# Shaping a nanobody against an Aquimarina sulfurtransferase

The target is a rhodanese-related sulfurtransferase from Aquimarina. Its site spans strands, helices and loops, with several acidic side chains and exposed backbone groups.

Target sequence: MYYLPRIVVLLMLLVFSNCTTTTKKPVTTEAVIERITSEEMVKLMEDQKIQVIDVRTPEEFETGYIGAAENIDFRNKNFMDSIATLDKSKPVIVYCERGGRSSKCSQIMKEAGFTKIYDLNGGISQWKFDGREVAVD

Starting nanobody: EVQLVESGGGLVQPGRSLTLSCAASGFTFERSRFGWYRQAPGKQRELVAAIRRYGTFYADSVKGRFTISRDNAKNSIYLQMNSLRPEDTALYYCARYRYGDDDTPDVWGQGTQVTVSS

Co-folded model of the target and the binder:
Amino acid sequence: MYYLPRIVVLLMLLVFSNCTTTTKKPVTTEAVIERITSEEMVKLMEDQKIQVIDVRTPEEFETGYIGAAENIDFRNKNFMDSIATLDKSKPVIVYCERGGRSSKCSQIMKEAGFTKIYDLNGGISQWKFDGREVAVD
Amino acid sequence: EVQLVESGGGLVQPGRSLTLSCAASGFTFERSRFGWYRQAPGKQRELVAAIRRYGTFYADSVKGRFTISRDNAKNSIYLQMNSLRPEDTALYYCARYRYGDDDTPDVWGQGTQVTVSS
């Protein structure tokens, strides 16, 4: 009657010894749309491959813009055709005046197959309030 | 003065290649959007290719044969035309778009003739 405790202990040790997945952490997935601060945007723009899109009107863009930006007016009839020219496999930063248009743009871009979208929180108004530079022509 | 000047047109045989150039002056080049247009005799002017800071567009009739590019250091836009066909015969224009998504150019070159004939 004293052999069963030793056999059970040996079987329990063998079961634990067969675990092959002890140290691997799950990879967390990032959200497709990420709201960013002006500080985060400055860092992201150090990457020459990032696409920066100002979705304000041309008139707003002409008053000053964030240096790497290209203007694609969210309200223009050609908006969808214009975003279709972008590389959807590369990250994009979108911004507008205060974040309203860029939030809608981000959702449309996600549905169109963009894989990573950064939305500047508070738009160029917050960017300027944070003391960041704007470009003019 | 704002100017676009095309060059590089000529007479070529079908299946050959040709490179068009467009020299730009009098404005901030890097942020501008450009297009190549063509007009065949008796036809409407049509968009062939367009280039913006972050993308390109091609008409279906030239996709895979034509490549638009830009050189910001030389303020120049190019159209590489490969596998030329008789139907590519046209007067080719370089054009600049306004800011935003206005699909109407505000500056045109005078054009360069491309003739594809055996």
């Amino acid at each position: 009657m004293y052999y069963l405790p030793r056999i059970v202990v040996l079987l329990m040790l063998l079961v634990f010894s067969n675990c092959t997945t002890t140290t691997k952490k799950p990879v967390t997935t990032e959200a497709v749309i990420e709201r960013i601060t002006s500080e985060e945007m400055v860092k992201l723009m150090e990457d020459q491959k990032i696409q920066v899109i100002d979705v304000r009107t041309p008139e707003e863009f002409e008053t000053g813009y964030i240096g790497a930006a290209e203007n694609i007016d969210f309200r223009n009839k050609n908006f969808m055709d214009s975003i279709a020219t972008l590389d959807k496999s590369k990250p994009v930063i979108v911004y507008c005046e205060r974040g309203g248009r860029s939030s809608k743009c981000s959702q449309i871009m996600k549905e169109a197959g963009f894989t990573k979208i950064y939305d500047l929180n508070g738009g160029i108004s917050q960017w300027k309030f944070d003391g960041r530079e704007v470009a003019v022509d | 003065e704002v100017q676009l000047v095309e060059s590089g047109g000529g007479l070529v045989q079908p299946g050959r290649s040709l490179t068009l150039s467009c020299a730009a002056s009098g404005f901030t080049f890097e942020r501008s959007r450009f297009g190549w247009y063509r007009q065949a005799p008796g036809k409407q002017r049509e968009l062939v290719a367009a280039i913006r800071r972050y993308g390109t567009f091609y008409a279906d009739s030239v996709k895979g044969r034509f490549t638009i590019s830009r050189d910001n250091a030389k303020n120049s836009i190019y159209l590489q035309m490969n596998s030329l066909r008789p139907e590519d015969t046209a007067l080719y224009y370089c054009a600049r778009y306004r800011y935003g998504d206005d699909d109407t150019p505000d500056v045109w070159g005078q054009g360069t003739q491309v003739t594809v004939s055996s």

Numbering runs sequentially along each chain, without an antibody scheme. Initially, the binder's CDR1 loop meets target Tyr65 and Asp137, CDR2 gathers around target Glu70, and CDR3 reaches target Glu62 and Asn78. All structures and binding outcomes here are computed estimates, not measurements.

## Round 1: p.Asp101Asn

What happens when this CDR3 acid becomes an amide?

Result: Predicted binding is improved, and the substitution is kept. Asn101 retains the hydrogen bonds to target Asp73 and Asn78, loses one to Ser82, and now packs against Asp73. Removing a negative charge beside that acid probably eases repulsion.

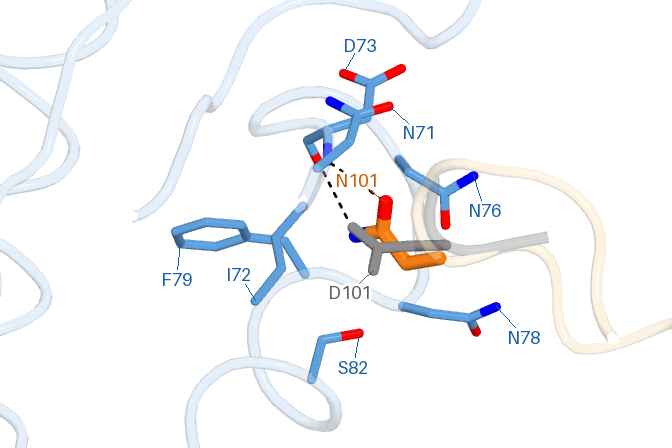
The p.Asp101Asn site, with the old side chain gray, the new one orange, and target residues including Asp73, Asn78 and Ser82 blue. Dashes in these pictures mark polar contacts in a single prediction; the description keeps to bonds found in a majority of the models.

## Round 2: p.Asp102Leu

Does leucine suit the next CDR3 position?

Result: The variant scores below the running best. Asp102 only grazes the target, whereas the Leu102 backbone hydrogen-bonds to target Ser82. Binder Arg33 takes over Arg52's salt bridge to target Glu70, possibly a poor exchange.

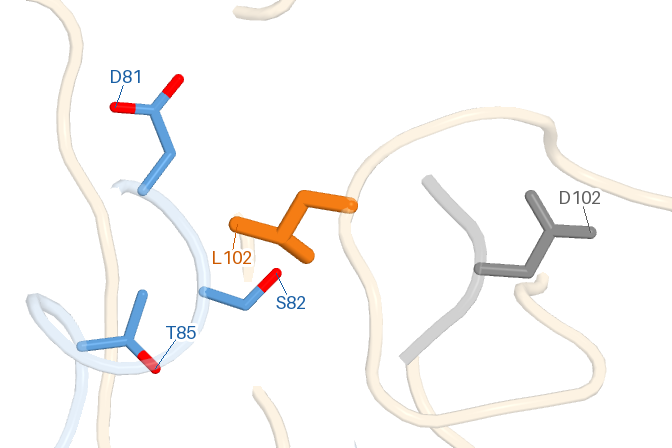
The p.Asp102Leu site near target Asp81, Ser82 and Thr85, with the old binder overlaid on the new pose.

## Round 3: p.Arg52Gly

What follows from removing this CDR2 side chain?

Result: The substitution is computed to be unfavorable. Arg52 lies against target Ile72 and forms a salt bridge with Glu70. Glycine can do neither, which likely explains the cost.

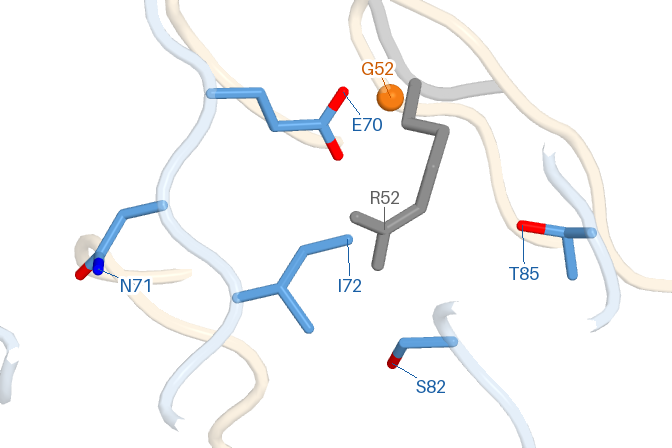
The p.Arg52Gly site beside target Glu70 and Ile72.

## Round 4: p.Thr28Lys

How does a positive charge fare here in CDR1?

Result: Predicted binding is reduced. Thr28 hydrogen-bonds to target Asp137, while lysine merely rests against it. Opposite charges do not guarantee a salt bridge.

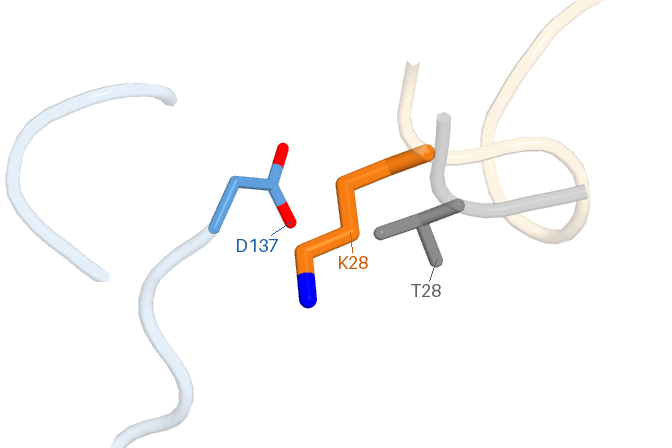
The p.Thr28Lys site beside target Asp137.

## Round 5: p.Asn101Gln

Does lengthening the CDR3 amide by one carbon matter?

Result: The variant is far less likely to bind, by the model. Asn101 nestles against target Ile72, Asp73 and Asn76. Glutamine may be too long for that niche, but no reliable complex emerges to confirm this.

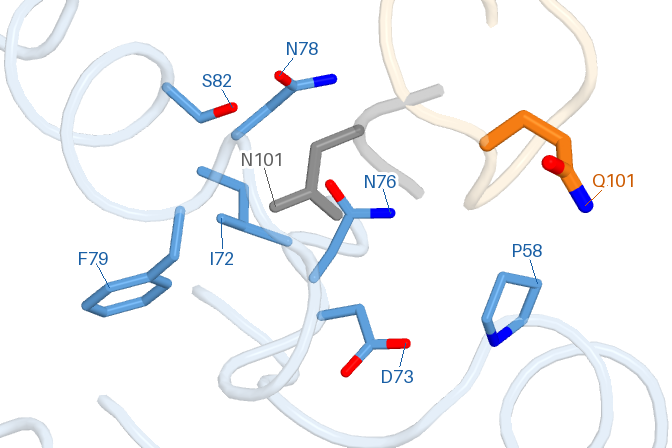
The p.Asn101Gln variant overlaid on the earlier pose, near target Ile72, Asp73 and Asn76.

## Round 6: p.Arg52Glu/p.Arg53Lys/p.Asp103Glu

What does a CDR2 charge reversal do alongside conservative changes in CDR2 and CDR3?

Result: The set is predicted to be strongly deleterious, and its placement is uncertain. An acid replacing binder Arg52 could repel target Glu70, though the three effects cannot be separated.

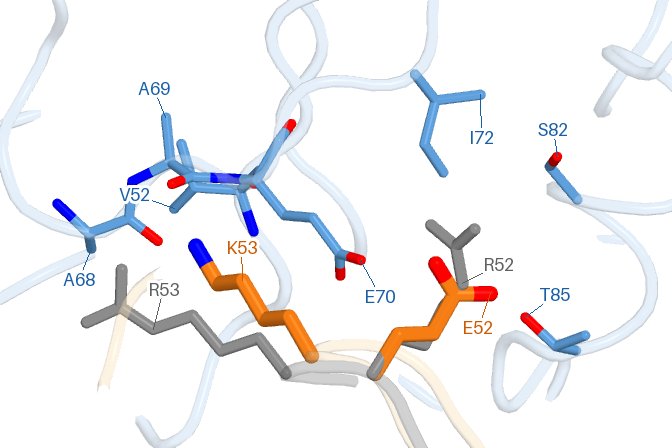
The p.Arg52Glu/p.Arg53Lys sites overlaid on the earlier pose, near target Ala68 and Glu70.

## Round 7: p.Arg33Gly/p.Tyr99Gly/p.Asn101Thr

How do two glycines and a threonine across CDR1 and CDR3 compare?

Result: They score far below the running best, with no dependable binding geometry. Glycine removes the binder's Tyr99 ring, which contacts target Phe61, Glu62 and Asp137. Looser loops might also contribute, but no single substitution can be blamed.

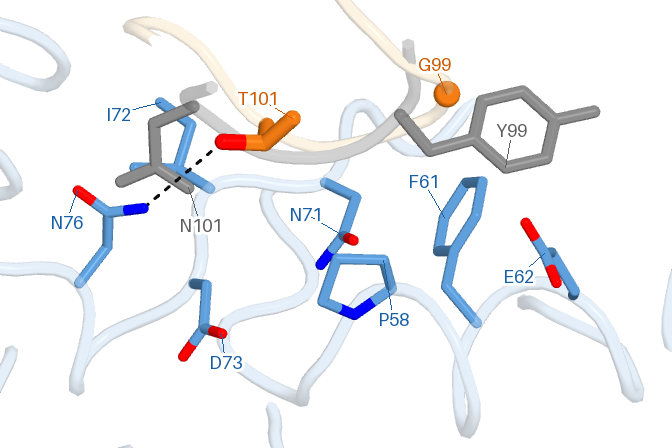
The p.Tyr99Gly/p.Asn101Thr sites near target Phe61, Glu62 and Asp73.

## Round 8: p.Arg52His

Can histidine stand in for this CDR2 arginine?

Result: Predicted binding is sharply reduced. His52 hydrogen-bonds to target Glu70 and Thr85 but lacks arginine's salt bridge and contact with target Ile72. The contacts do not explain why it fares worse than glycine.

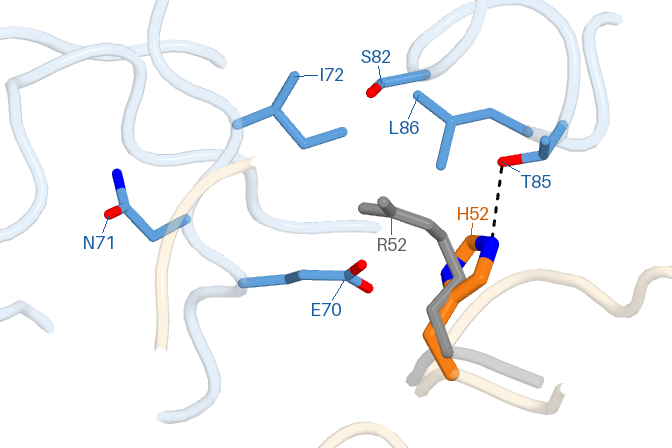
The p.Arg52His site near target Glu70, Ile72 and Thr85.

## Round 9: p.Arg52Gly/p.Arg53Leu/p.Asp102Thr

What if CDR2 sheds two arginines and CDR3 an acid?

Result: The combination is computed to be highly unfavorable. Gly52 loses touch with the target, and Leu53 lacks arginine's hydrogen bonds to the backbone of target Gly67 and Ala68. Binder Tyr54 also releases target Glu70. Gains, including a bond from the Thr102 backbone to target Ser82, apparently cannot compensate.

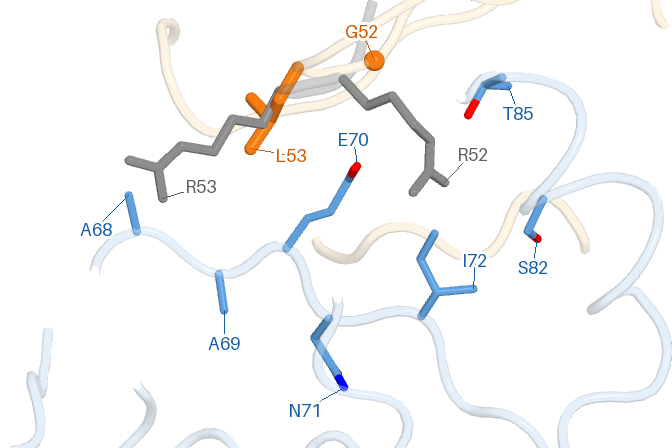
The p.Arg52Gly/p.Arg53Leu sites near target Ala68 and Glu70.

## Round 10: p.Tyr99Val

Can a small, branched side chain replace this CDR3 aromatic?

Result: By the model, the variant is less likely to bind. Valine still touches target Phe61 but gives up Glu62 and the hydrogen bond to Asp137, suggesting that tyrosine's reach and hydroxyl matter.

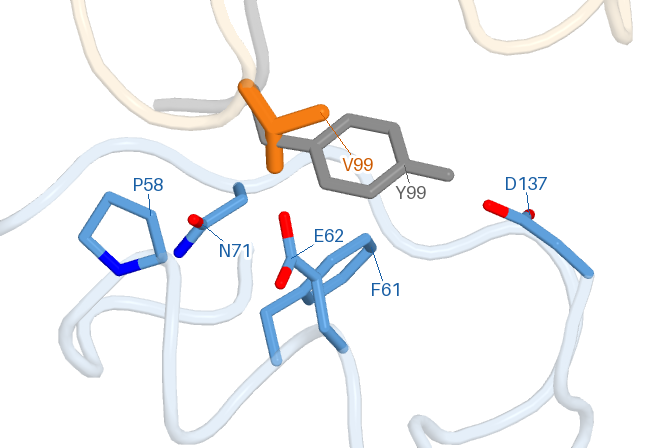
The p.Tyr99Val site near target Phe61, Glu62 and Asp137.

## Round 11: p.Thr56Leu

How does CDR2 respond to a larger, nonpolar residue?

Result: The substitution is predicted to be strongly deleterious. Thr56 only brushes target Thr85, yet the variant cannot be placed reliably. Contacts offer no explanation, though loop shape might be involved.

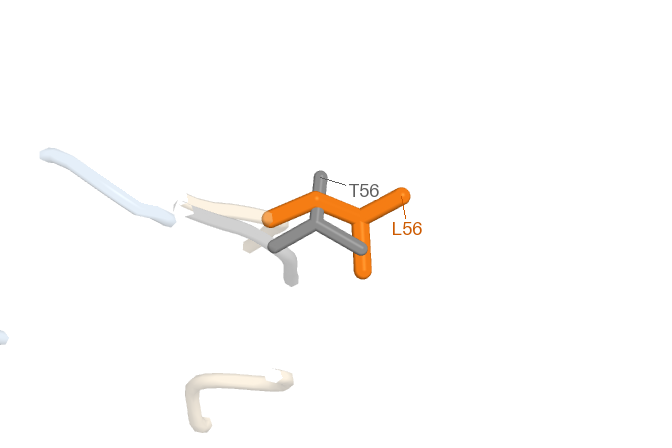
The p.Thr56Leu variant overlaid on the earlier pose, with no target residue close enough to draw.

## Round 12: p.Arg33His/p.Arg52Leu/p.Asp102Tyr

What comes of replacing one charged residue in each CDR?

Result: Predicted binding is essentially unchanged, so the running best still carries only p.Asp101Asn. Leu52 trades the salt bridge with target Glu70 for contact with Thr85. Meanwhile, binder His33 hydrogen-bonds to target Glu70, and Tyr102 covers target Asp81, Ser82 and Thr85. These gains may offset the loss of Arg52.

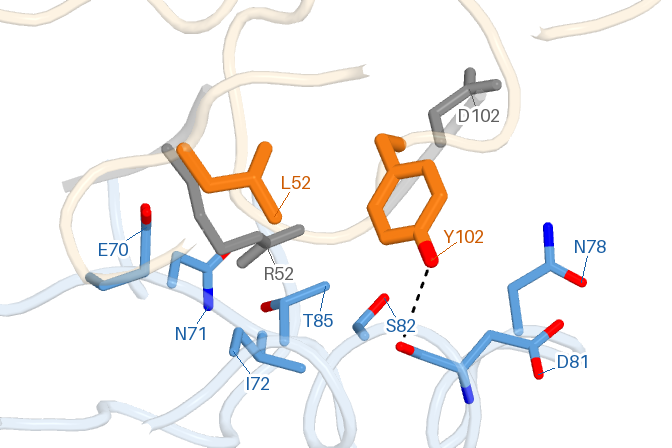
The p.Arg52Leu/p.Asp102Tyr sites near target Glu70, Asp81 and Thr85.

## Round 13: p.Phe57Tyr/p.Asn101Ile/p.Asp102Leu

How does an added CDR2 hydroxyl combine with two nonpolar CDR3 residues?

Result: The trio scores above the running best and replaces it. The pose shifts, and binder Tyr57, Ile101 and Leu102 converge on target Thr85, with Leu102 also covering target Asp81 and Ser82. Ile101 leaves the niche by target Asp73 and hydrogen-bonds through its backbone to Glu70, while binder Arg31 releases target Tyr65.

Burying the helix surface around Thr85 may supply the gain. Since p.Asp102Leu alone is computed to be unfavorable, its effect may depend on its neighbors.

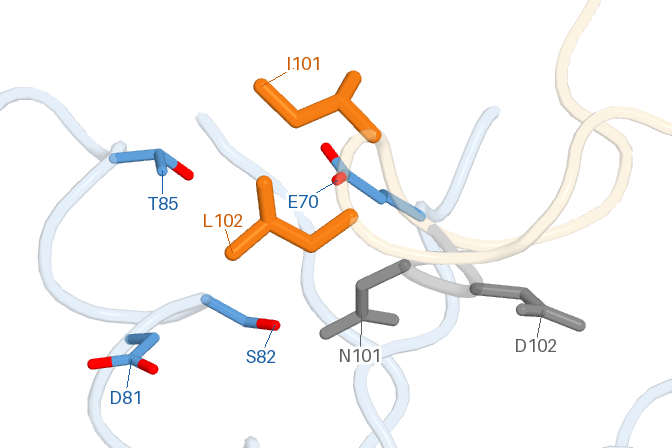
The p.Asn101Ile/p.Asp102Leu sites near target Glu70, Asp81, Ser82 and Thr85, with the old binder overlaid on the new pose.

## Round 14: p.Arg52Gly

How does glycine fare at this CDR2 position in the new background?

Result: Predicted binding is greatly reduced. Arg52 now links two target residues, with a salt bridge to Glu70 and hydrogen bonds to Thr85. Glycine loses both and the pose moves, suggesting that arginine anchors this arrangement.

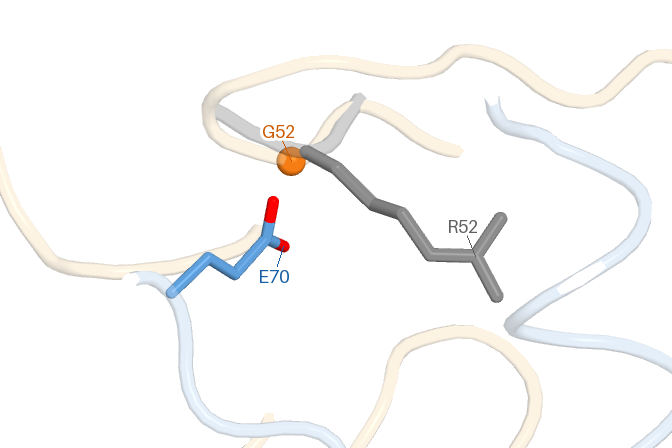
The p.Arg52Gly site near target Glu70, with the old binder overlaid on the new pose.

## Round 15: p.Tyr99Gln

Does a flexible amide suit this CDR3 position?

Result: The variant scores far below the running best. Tyr99 lies against target Pro58, Phe61, Glu62 and Asn71, hydrogen-bonding to Glu62. Of these, glutamine keeps only Pro58, and it bonds to target Asn76 in a shifted pose. Polarity seems a poor replacement for the ring's broad surface.

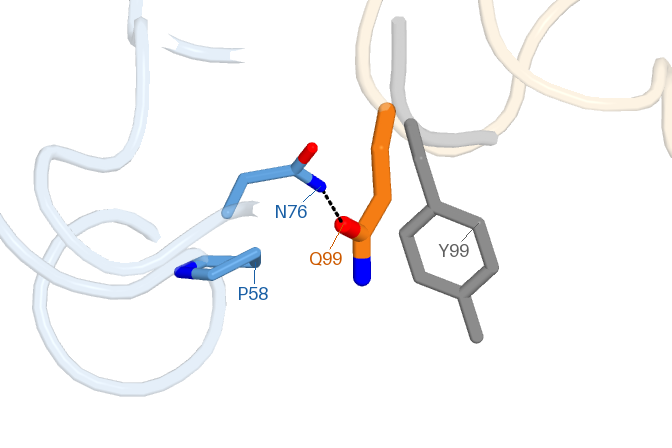
The p.Tyr99Gln site near target Pro58 and Asn76, with the old binder overlaid on the new pose.

## Round 16: p.Arg53Pro

What does proline do within CDR2?

Result: It is predicted to be beneficial and is carried forward. In the current pose, Arg53 only skims target Gln48 and Ala68, whereas proline settles against Ala68. Its ring may also steady the loop.

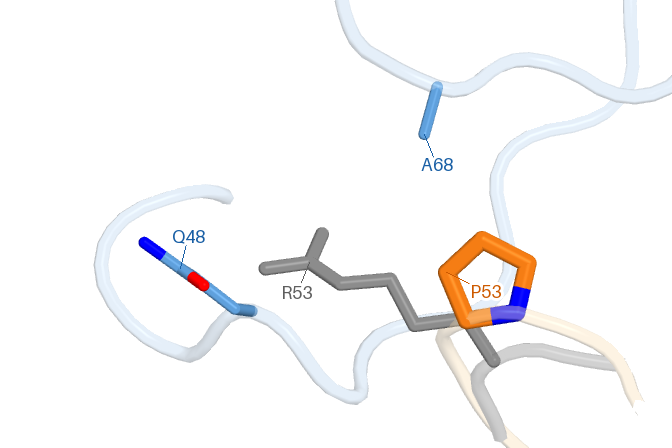
The p.Arg53Pro site near target Gln48 and Ala68.

## What this target wants

The best design overall carries p.Arg53Pro/p.Phe57Tyr/p.Asp101Ile/p.Asp102Leu. It is far more likely to bind than the starting nanobody, by the model, and its interface is confidently predicted.

Final nanobody: EVQLVESGGGLVQPGRSLTLSCAASGFTFERSRFGWYRQAPGKQRELVAAIRPYGTYYADSVKGRFTISRDNAKNSIYLQMNSLRPEDTALYYCARYRYGILDTPDVWGQGTQVTVSS

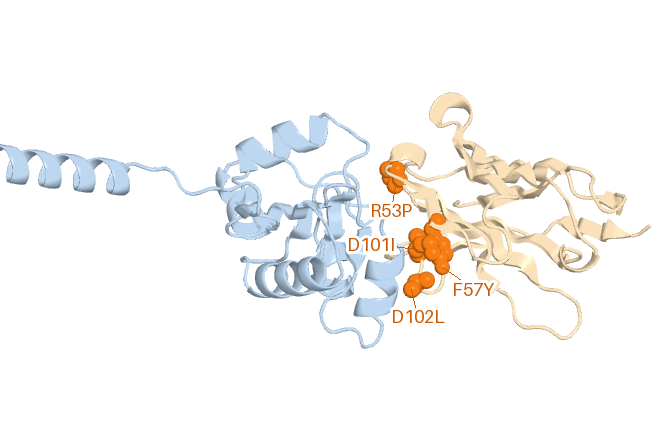
The final complex, with the target pale blue, the binder pale orange, and side chains that differ from the start as orange spheres.

The predictions favor two binder anchors: arginine at 52, linking target Glu70 and Thr85, and tyrosine at 99, covering the patch around target Phe61 and Glu62. They also favor proline at 53 in the final pose, and Tyr57 together with nonpolar Ile101 and Leu102 against the target's Thr85 helix.

Binder Tyr54 hydrogen-bonds to target Glu70, and binder Arg98 forms salt bridges with target Glu62 and Asp137, although neither position is tested by substitution.

The predictions discourage shrinking either anchor without compensation, and introducing Lys28, Leu56, Gln101 or Leu102 alone into the binder's earlier pose.